# Minibinder mutations against an Endozoicomonas H-NS family protein

The target was an H-NS family nucleoid-associated regulatory protein from Endozoicomonas, or possibly one domain of it.

Target sequence: MKSFDELHDRLSSKTRIRSLFKAATVQDLEKILARLNELYTEKLQSREQEDLERQRKKDDITAIQKKMSDLGLTLSDLDVLSDTTISRKRRRTSKKHTFQYENTKGETILWKGSSTGRLPKEFQEYLEKHQKKRAECIVE

Starting binder: SPSLFDEFFAYLKEQYPEHEDEIEKYVKNNDFDGLNRMADESKDLEFAIGLGLLVVLLKQYIANQ

Structure prediction before any mutation:
């Protein structure tokens, strides 16, 4: 609300305040002061809540930075999560794919492996049962 | 020049067009209790403060006539 921009000017001095409230009764003033105090309290609580949220965010960031340092990770290592970065970073092991199959219990399993080489027994059984090739189970 | 009451009355109606007709009704009838009741019932503290100030300004305007 722009409601108090004009009032802010008129509340700028004792002379303007005295003029503004010249006809006010004590009861009029009491109501205004009570509502202003309630508004002030609301603004303080809101600011306090924002400060707490900001501090929690700073604490979380600090904890993440510490964990990254403990694990020997850098921000560039986090770039491995992008599809392009993941593909480039894994070029020597880069022919690994994510495969989806069902185990003997019917549960969906995601297996990360090479397009060549040995498969888990349950994955081999899945391919035989469904007459599929390994490459047909890639989900990336 | 327009009085402080006239300026604030116009300003308050502009800021709260949803309440314009009711505010104008109470002001035209010098219904201070009506304006104060609006203020007491409002969940918008800024509006309630504005209405309380409008009561004061209206009383001053009447006293100066």
């Amino acid at each position: 609300m722009k409601s108090f921009d004009e009032l802010h000017d008129r509340l700028s001095s004792k002379t303007r305040i005295r003029s503004l409230f010249k006809a006010a009764t004590v009861q009029d003033l009491e109501k205004i002061l009570a509502r202003l105090n309630e508004l002030y309290t609301e603004k303080l609580q809101s600011r306090e809540q924002e400060d707490l949220e900001r501090q929690r965010k700073k604490d979380d960031i600090t904890a993440i930075q510490k964990k990254m340092s403990d694990l020997g990770l850098t921000l560039s290592d986090l770039d491995v999560l992008s599809d392009t970065t993941i593909s480039r970073k894994r070029r020597r092991t880069s022919k690994k794919h994510t495969f989806q199959y069902e185990n003997t219990k019917g549960e969906t399993i995601l297996w990360k492996g090479s397009s060549t080489g040995r498969l888990p027994k349950e994955f081999q059984e899945y391919l035989e049962k469904h007459q599929k090739k390994r490459a047909e189970c890639i989900v990336e | 020049s327009p009085s402080l009451f006239d300026e604030f009355f116009a300003y308050l109606k502009e800021q709260y067009p949803e309440h314009e007709d009711e505010i104008e009704k109470y002001v035209k009838n010098n219904d201070f209790d009506g304006l104060n009741r609006m203020a007491d019932e409002s969940k918008d503290l800024e509006f309630a403060i504005g209405l309380g100030l409008l009561v004061v300004l209206l009383k001053q305007y009447i006293a100066n006539q």

All structures and effects on binding reported here came from computation, and none was measured.

## Phenylalanine 9 to methionine and tyrosine 61 to arginine

These binder mutations, in helices 1 and 3, were predicted to leave binding about the same. Neither this design nor the starting binder could be placed reliably on the target, so no contacts could be compared. The starting binder remained the baseline.

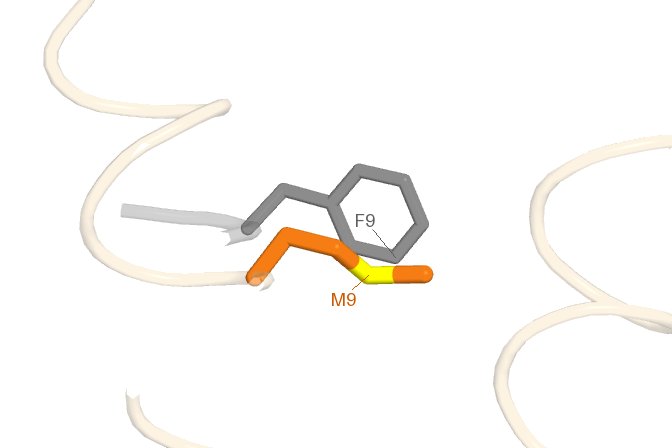
Phenylalanine 9 to methionine, with the old side chain gray and the new one orange; no target residue (blue elsewhere) is near enough to be drawn. Here and below, any dashes link polar atoms that lie close in one sampled model; the discussion ignores those that don't recur across predictions.

## Phenylalanine 8 to valine and tyrosine 11 to glutamate

Removing these aromatic rings from helix 1 made little difference to predicted binding. The binding mode was still undefined, and the baseline stood.

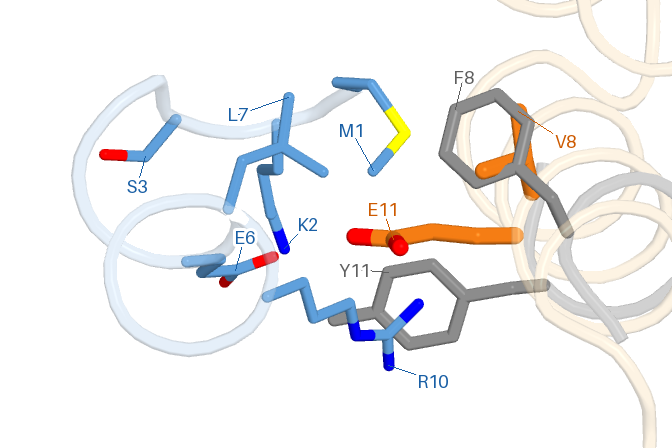
Phenylalanine 8 to valine and tyrosine 11 to glutamate, with target residues including Glu6, Leu7 and Arg10.

## Phenylalanine 9 to methionine and glutamate 18 to lysine

This design was predicted to bind better and became the baseline. A defined binding mode emerged, but neither helix 1 residue touched the target consistently, leaving the gain unexplained. Met9 had brought no gain alongside Arg61, so the charge reversal at position 18 may have mattered, alone or with Met9.

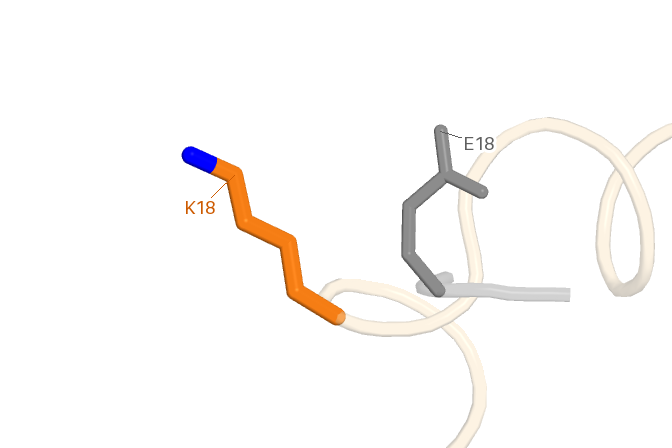
Glutamate 18 to lysine, with no target residue near enough to be drawn.

## Alanine 10 to leucine and asparagine 36 to aspartate

The pair was predicted to destabilize the complex and was dropped. Ala10 had made no persistent contact, while Asn36, in helix 2, had grazed target Asp28, Lys31 and Arg35. The new design had no reliable placement. Repulsion from target Asp28 was one possible cause, though bulk at position 10 could also have interfered.

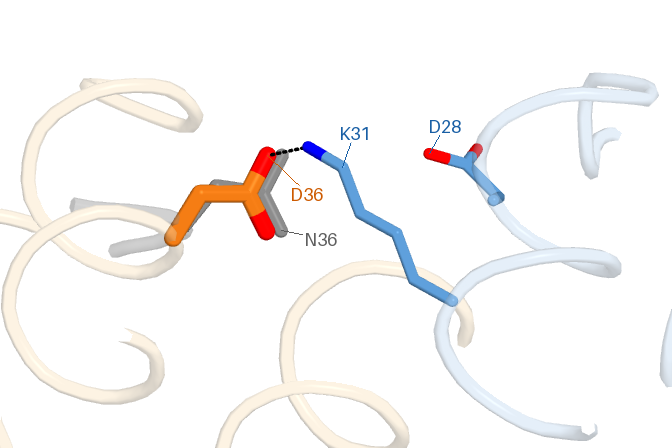
Asparagine 36 to aspartate, with target Asp28 and Lys31.

## Leucine 45 to phenylalanine and valine 56 to methionine

This design was expected to be a much weaker binder and was rejected. In helix 3, Leu45 had rested against target Arg35, Glu38 and Leu39, and Val56 against target Phe21, Ala24 and Asp28. The defined binding mode disappeared, perhaps because one or both larger side chains did not fit.

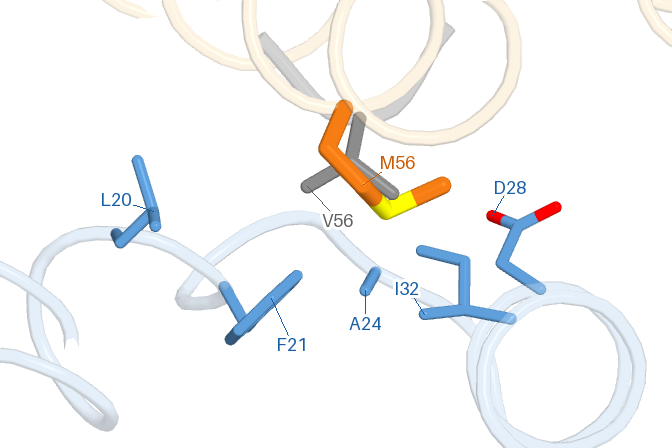
Valine 56 to methionine, with target Leu20, Phe21, Ala24, Asp28 and Ile32.

## Proline 17 to aspartate and tyrosine 61 to arginine

Together these mutations were predicted to stabilize the complex, giving a new baseline. Position 17 made no lasting contact before or after. Tyr61 had made none either, but Arg61 hydrogen-bonded to target Ser3 and formed a salt bridge with target Glu6.

The binder also shifted: Phe5 and Met9 engaged the target, while Leu4, Leu45 and Ile49 lost some packing. Charge pairing plausibly helped, although Arg61 had shown no benefit in the first design and might have depended on other mutations.

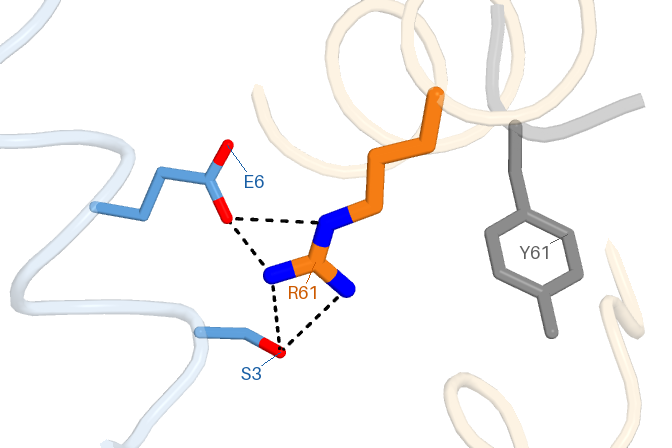
Tyrosine 61 to arginine, with target Ser3 and Glu6.

## Glutamate 24 to aspartate, glycine 52 to leucine and glutamine 60 to tyrosine

The resulting design was expected to be a stronger binder and replaced the baseline. Gly52 had only brushed target Ile32 and Arg35, whereas Leu52 packed against target Lys31 and Ile32. Gln60 had hydrogen-bonded to the backbone of target Ala23; Tyr60 instead bonded to target Arg10 and lay against it, Ser19 and Leu20. Asp24 lost the faint contact of Glu24 with target Ser3, and other helix 1 contacts rearranged.

The added packing along helix 3 probably contributed, and leucine also suits a helix better than glycine, but no mutation was tested alone.

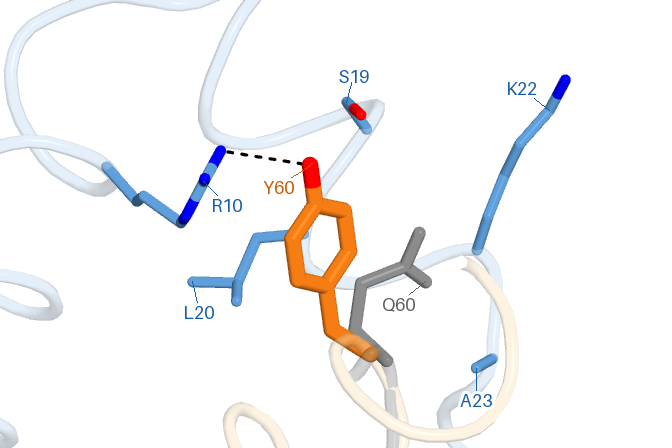
Glutamine 60 to tyrosine, with target Arg10, Ser19, Leu20, Lys22 and Ala23.

## Leucine 12 to isoleucine, leucine 45 to histidine and leucine 53 to tryptophan

Predicted binding was essentially unchanged, and the baseline was kept. Ile12 preserved packing on target Phe4. His45 retained contact with target Glu38 and Leu39 and added hydrogen bonds to target Arg35 and Glu42. Trp53 reached beyond target Leu7 and Phe21 to Leu11 and Ile32. These gains may have been offset by lost salt bridges from binder Lys13 and Asp40.

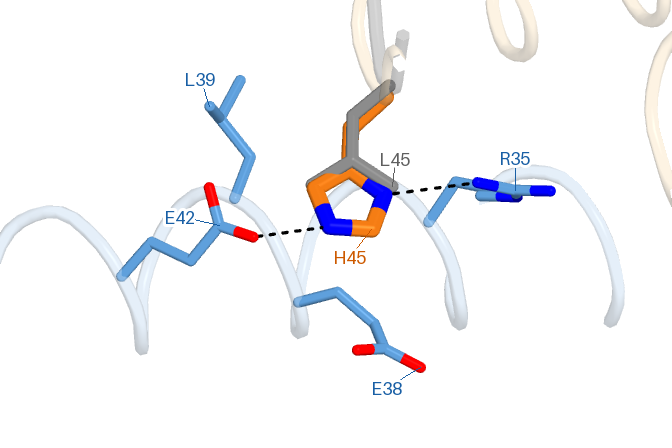
Leucine 45 to histidine, with target Arg35, Glu38, Leu39 and Glu42.

## Glycine 50 to alanine and lysine 59 to glutamine

This design was predicted to bind worse and was discarded. Lys59 had packed and formed a salt bridge with target Asp28, whereas neutral Gln59 offered only a hydrogen bond, a likely cost. Ala50 still grazed target Phe4 but no longer Leu7, and binder Leu54 lost its packing on Phe4, so either mutation could have contributed.

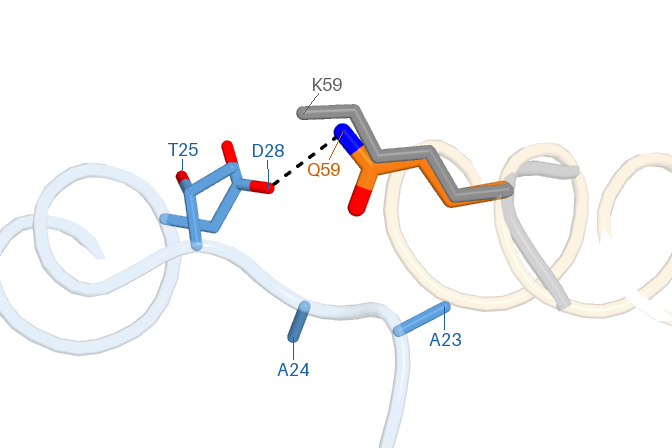
Lysine 59 to glutamine, with target Ala23, Ala24, Thr25 and Asp28.

## Alanine 39 to serine and leucine 54 to glutamate

These mutations were predicted to destabilize the complex greatly and were not kept. Ala39 had made marginal contact with target Arg35, and Leu54 had packed against target Phe4. No dependable placement remained. Burying a carboxylate among nonpolar residues would be costly, although an effect of Ser39 could not be excluded.

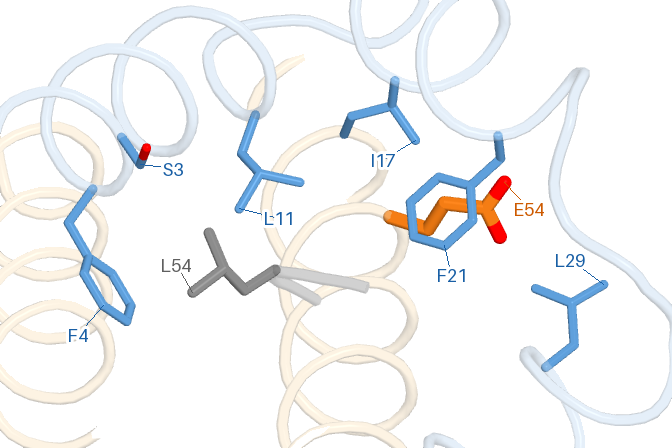
Leucine 54 to glutamate, overlaid on the baseline pose, with target residues including Phe4, Leu11 and Phe21.

## Methionine 9 to leucine, valine 27 to threonine and alanine 39 to glutamine

Much worse binding was predicted, so the baseline stayed. Met9 had lain against target Leu7 and His8, while Val27 and Ala39 had only skimmed target Ser3 and Arg35, respectively. The binding mode became uncertain. Branched leucine may have fitted less well than flexible methionine, or the polar replacements may have disturbed the binder's fold.

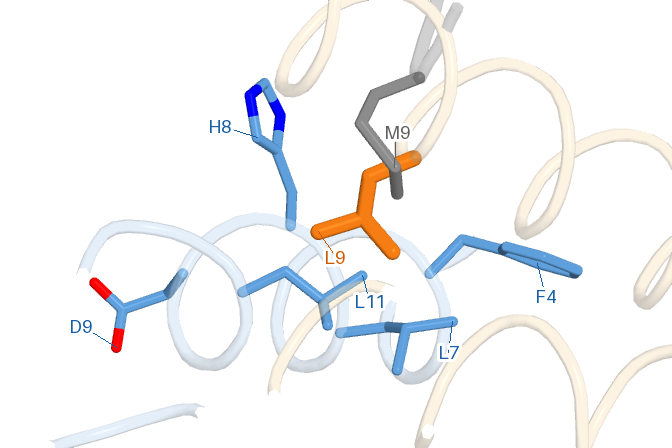
Methionine 9 to leucine, overlaid on the baseline pose, with target residues including Phe4, Leu7 and His8.

## Glutamate 46 to leucine and leucine 53 to asparagine

A weaker binder was expected from this pair, which was set aside. Glu46 had packed against target Leu39, but Leu46 scarcely reached it. Asn53 kept contact with target Leu7 and lost Phe21, suggesting that a small polar side chain filled this hydrophobic site poorly.

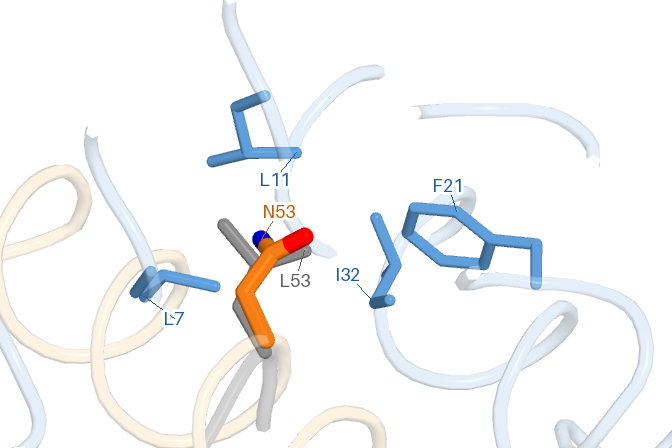
Leucine 53 to asparagine, with target Leu7, Leu11, Phe21 and Ile32.

## Phenylalanine 5 to serine and tyrosine 16 to valine

The predicted stability of the complex hardly moved, and the baseline was retained. Ser5 gave up the packing of Phe5 on target His8 and Leu11. Val16 still touched target Phe4 but lost the tyrosine's packing and backbone hydrogen bond at target Met1. Those contacts may have been dispensable, or a new salt bridge from binder Asp40 to target Lys31 may have compensated.

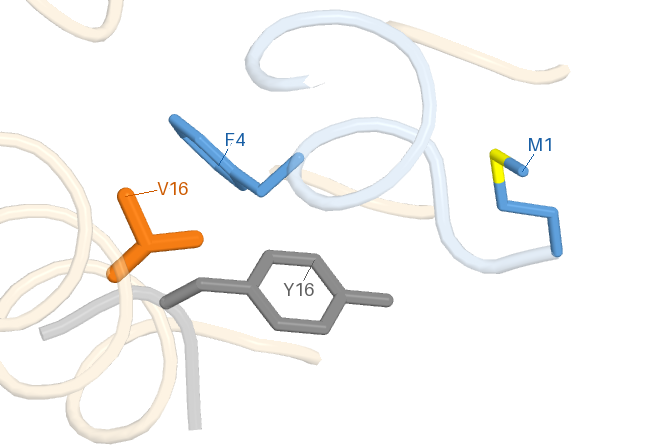
Tyrosine 16 to valine, with target Met1 and Phe4.

## Leucine 57 to isoleucine and alanine 63 to leucine

This design was predicted to bind far worse and was rejected. Ile57 kept contact with target Glu6, Leu7 and Leu20 but lost Ser3, while Leu63 packed on target Ala23, which Ala63 had only grazed. Such modest contact changes did not explain the size of the effect, though β-branched isoleucine might have strained helix 3.

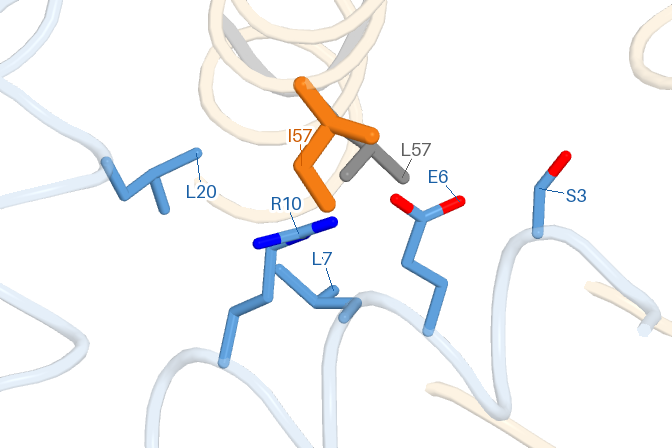
Leucine 57 to isoleucine, with target Ser3, Glu6, Leu7, Arg10 and Leu20.

## Isoleucine 23 to leucine

This single mutation was predicted to stabilize the complex and was carried forward. Ile23 had made no consistent contact, but Leu23 packed against target Met1. Elsewhere in helix 1, Met9 traded target Leu7 for Phe4 and Leu11, Tyr16 gained target Leu7, and Phe5 and Asp6 lost target His8. Moving the side-chain branch outward apparently let the helix settle into a better fit.

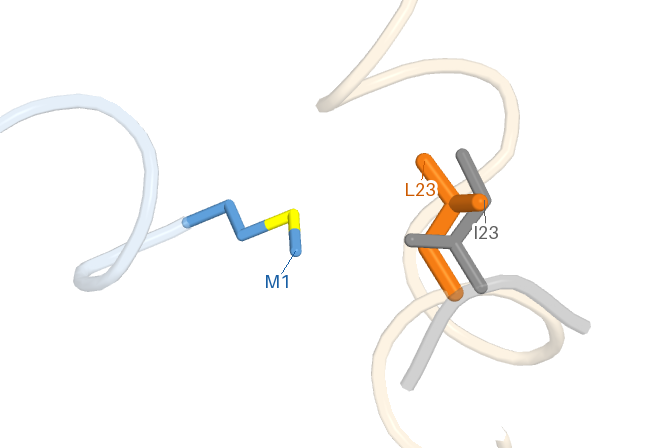
Isoleucine 23 to leucine, with target Met1.

## Methionine 9 to asparagine, asparagine 36 to alanine and alanine 39 to glutamine

The design was expected to be a far weaker binder and was dropped, having no trustworthy placement. The mutations removed the methionine that packed on target Phe4, His8 and Leu11 and the amide that hydrogen-bonded to target Lys31. Gln39, near target Arg35, had also appeared in an earlier design with a large predicted loss, so all three remained possible causes.

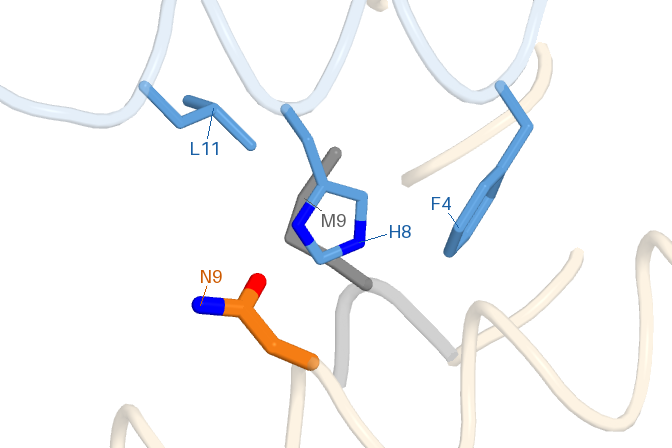
Methionine 9 to asparagine, with target Phe4, His8 and Leu11.

## Aspartate 24 to glutamate and glutamate 46 to leucine

Worse binding was predicted, and the baseline was unchanged. Position 24 grazed target Met1 with either residue. Leu46 again loosened the packing on target Leu39, while binder Asp17 lost a backbone hydrogen bond to target Met1 and Leu52 lost target Arg35. Both designs containing Leu46 had been disfavored, which implicated it without isolating it.

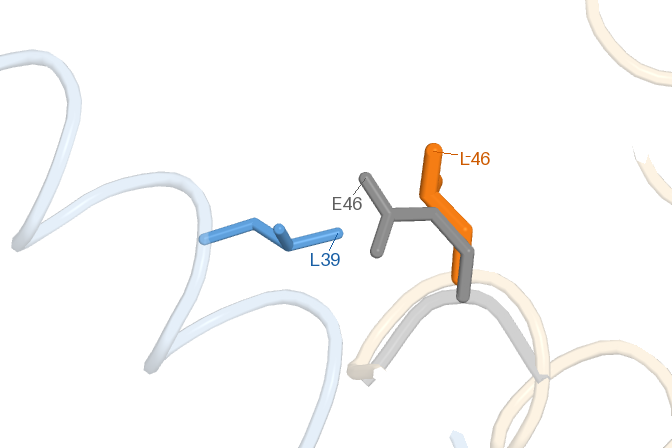
Glutamate 46 to leucine, with target Leu39.

## The resulting complex and the target's preferences

The best design arose from isoleucine 23 to leucine and was predicted to bind far better than the starting binder, with a confidently modelled interface. It also carried Met9, Asp17, Lys18, Asp24, Leu52, Tyr60 and Arg61.

Final binder: SPSLFDEFMAYLKEQYDKHEDELDKYVKNNDFDGLNRMADESKDLEFAIGLLLLVVLLKYRIANQ

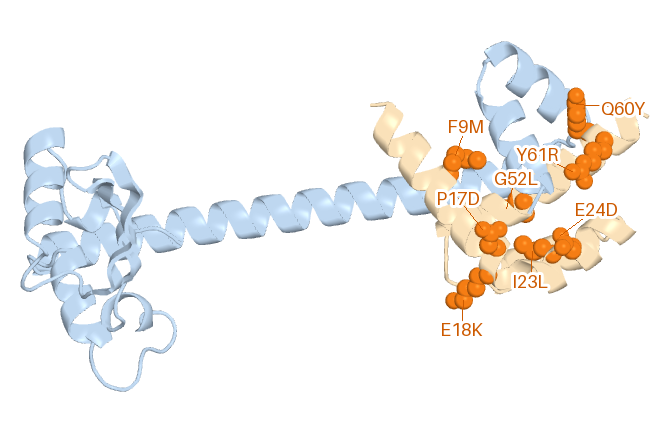
The whole final complex, with the target pale blue, the binder pale orange and side chains that differ from the start as orange spheres.

The predictions favored a hydrophobic face on binder helix 3, with Ile49, Leu52, Leu53, Val56 and Leu57 covering target Leu7, Leu20, Phe21, Ile32 and Leu36. In helix 1, Met9, Leu12 and Leu23 supplied nonpolar packing around target Met1, Phe4 and Leu11. At the edges, the favored design paired binder Lys59 with target Asp28, Arg61 with target Glu6, Asp40 with target Arg35 and Asn36 with target Lys31, and laid the Tyr60 ring against target Arg10.

Binder positions 5 and 16 appeared to tolerate smaller residues, while extra contacts from His45 and Trp53 brought no predicted net gain. Disfavored designs included those with polar residues at 9, 53 or 54, a neutral residue at 59, leucine at 46, isoleucine at 57, methionine at 56, or replacements for Asn36 or Ala39. Each of these accompanied other mutations, so the case for avoiding any one remained an inference.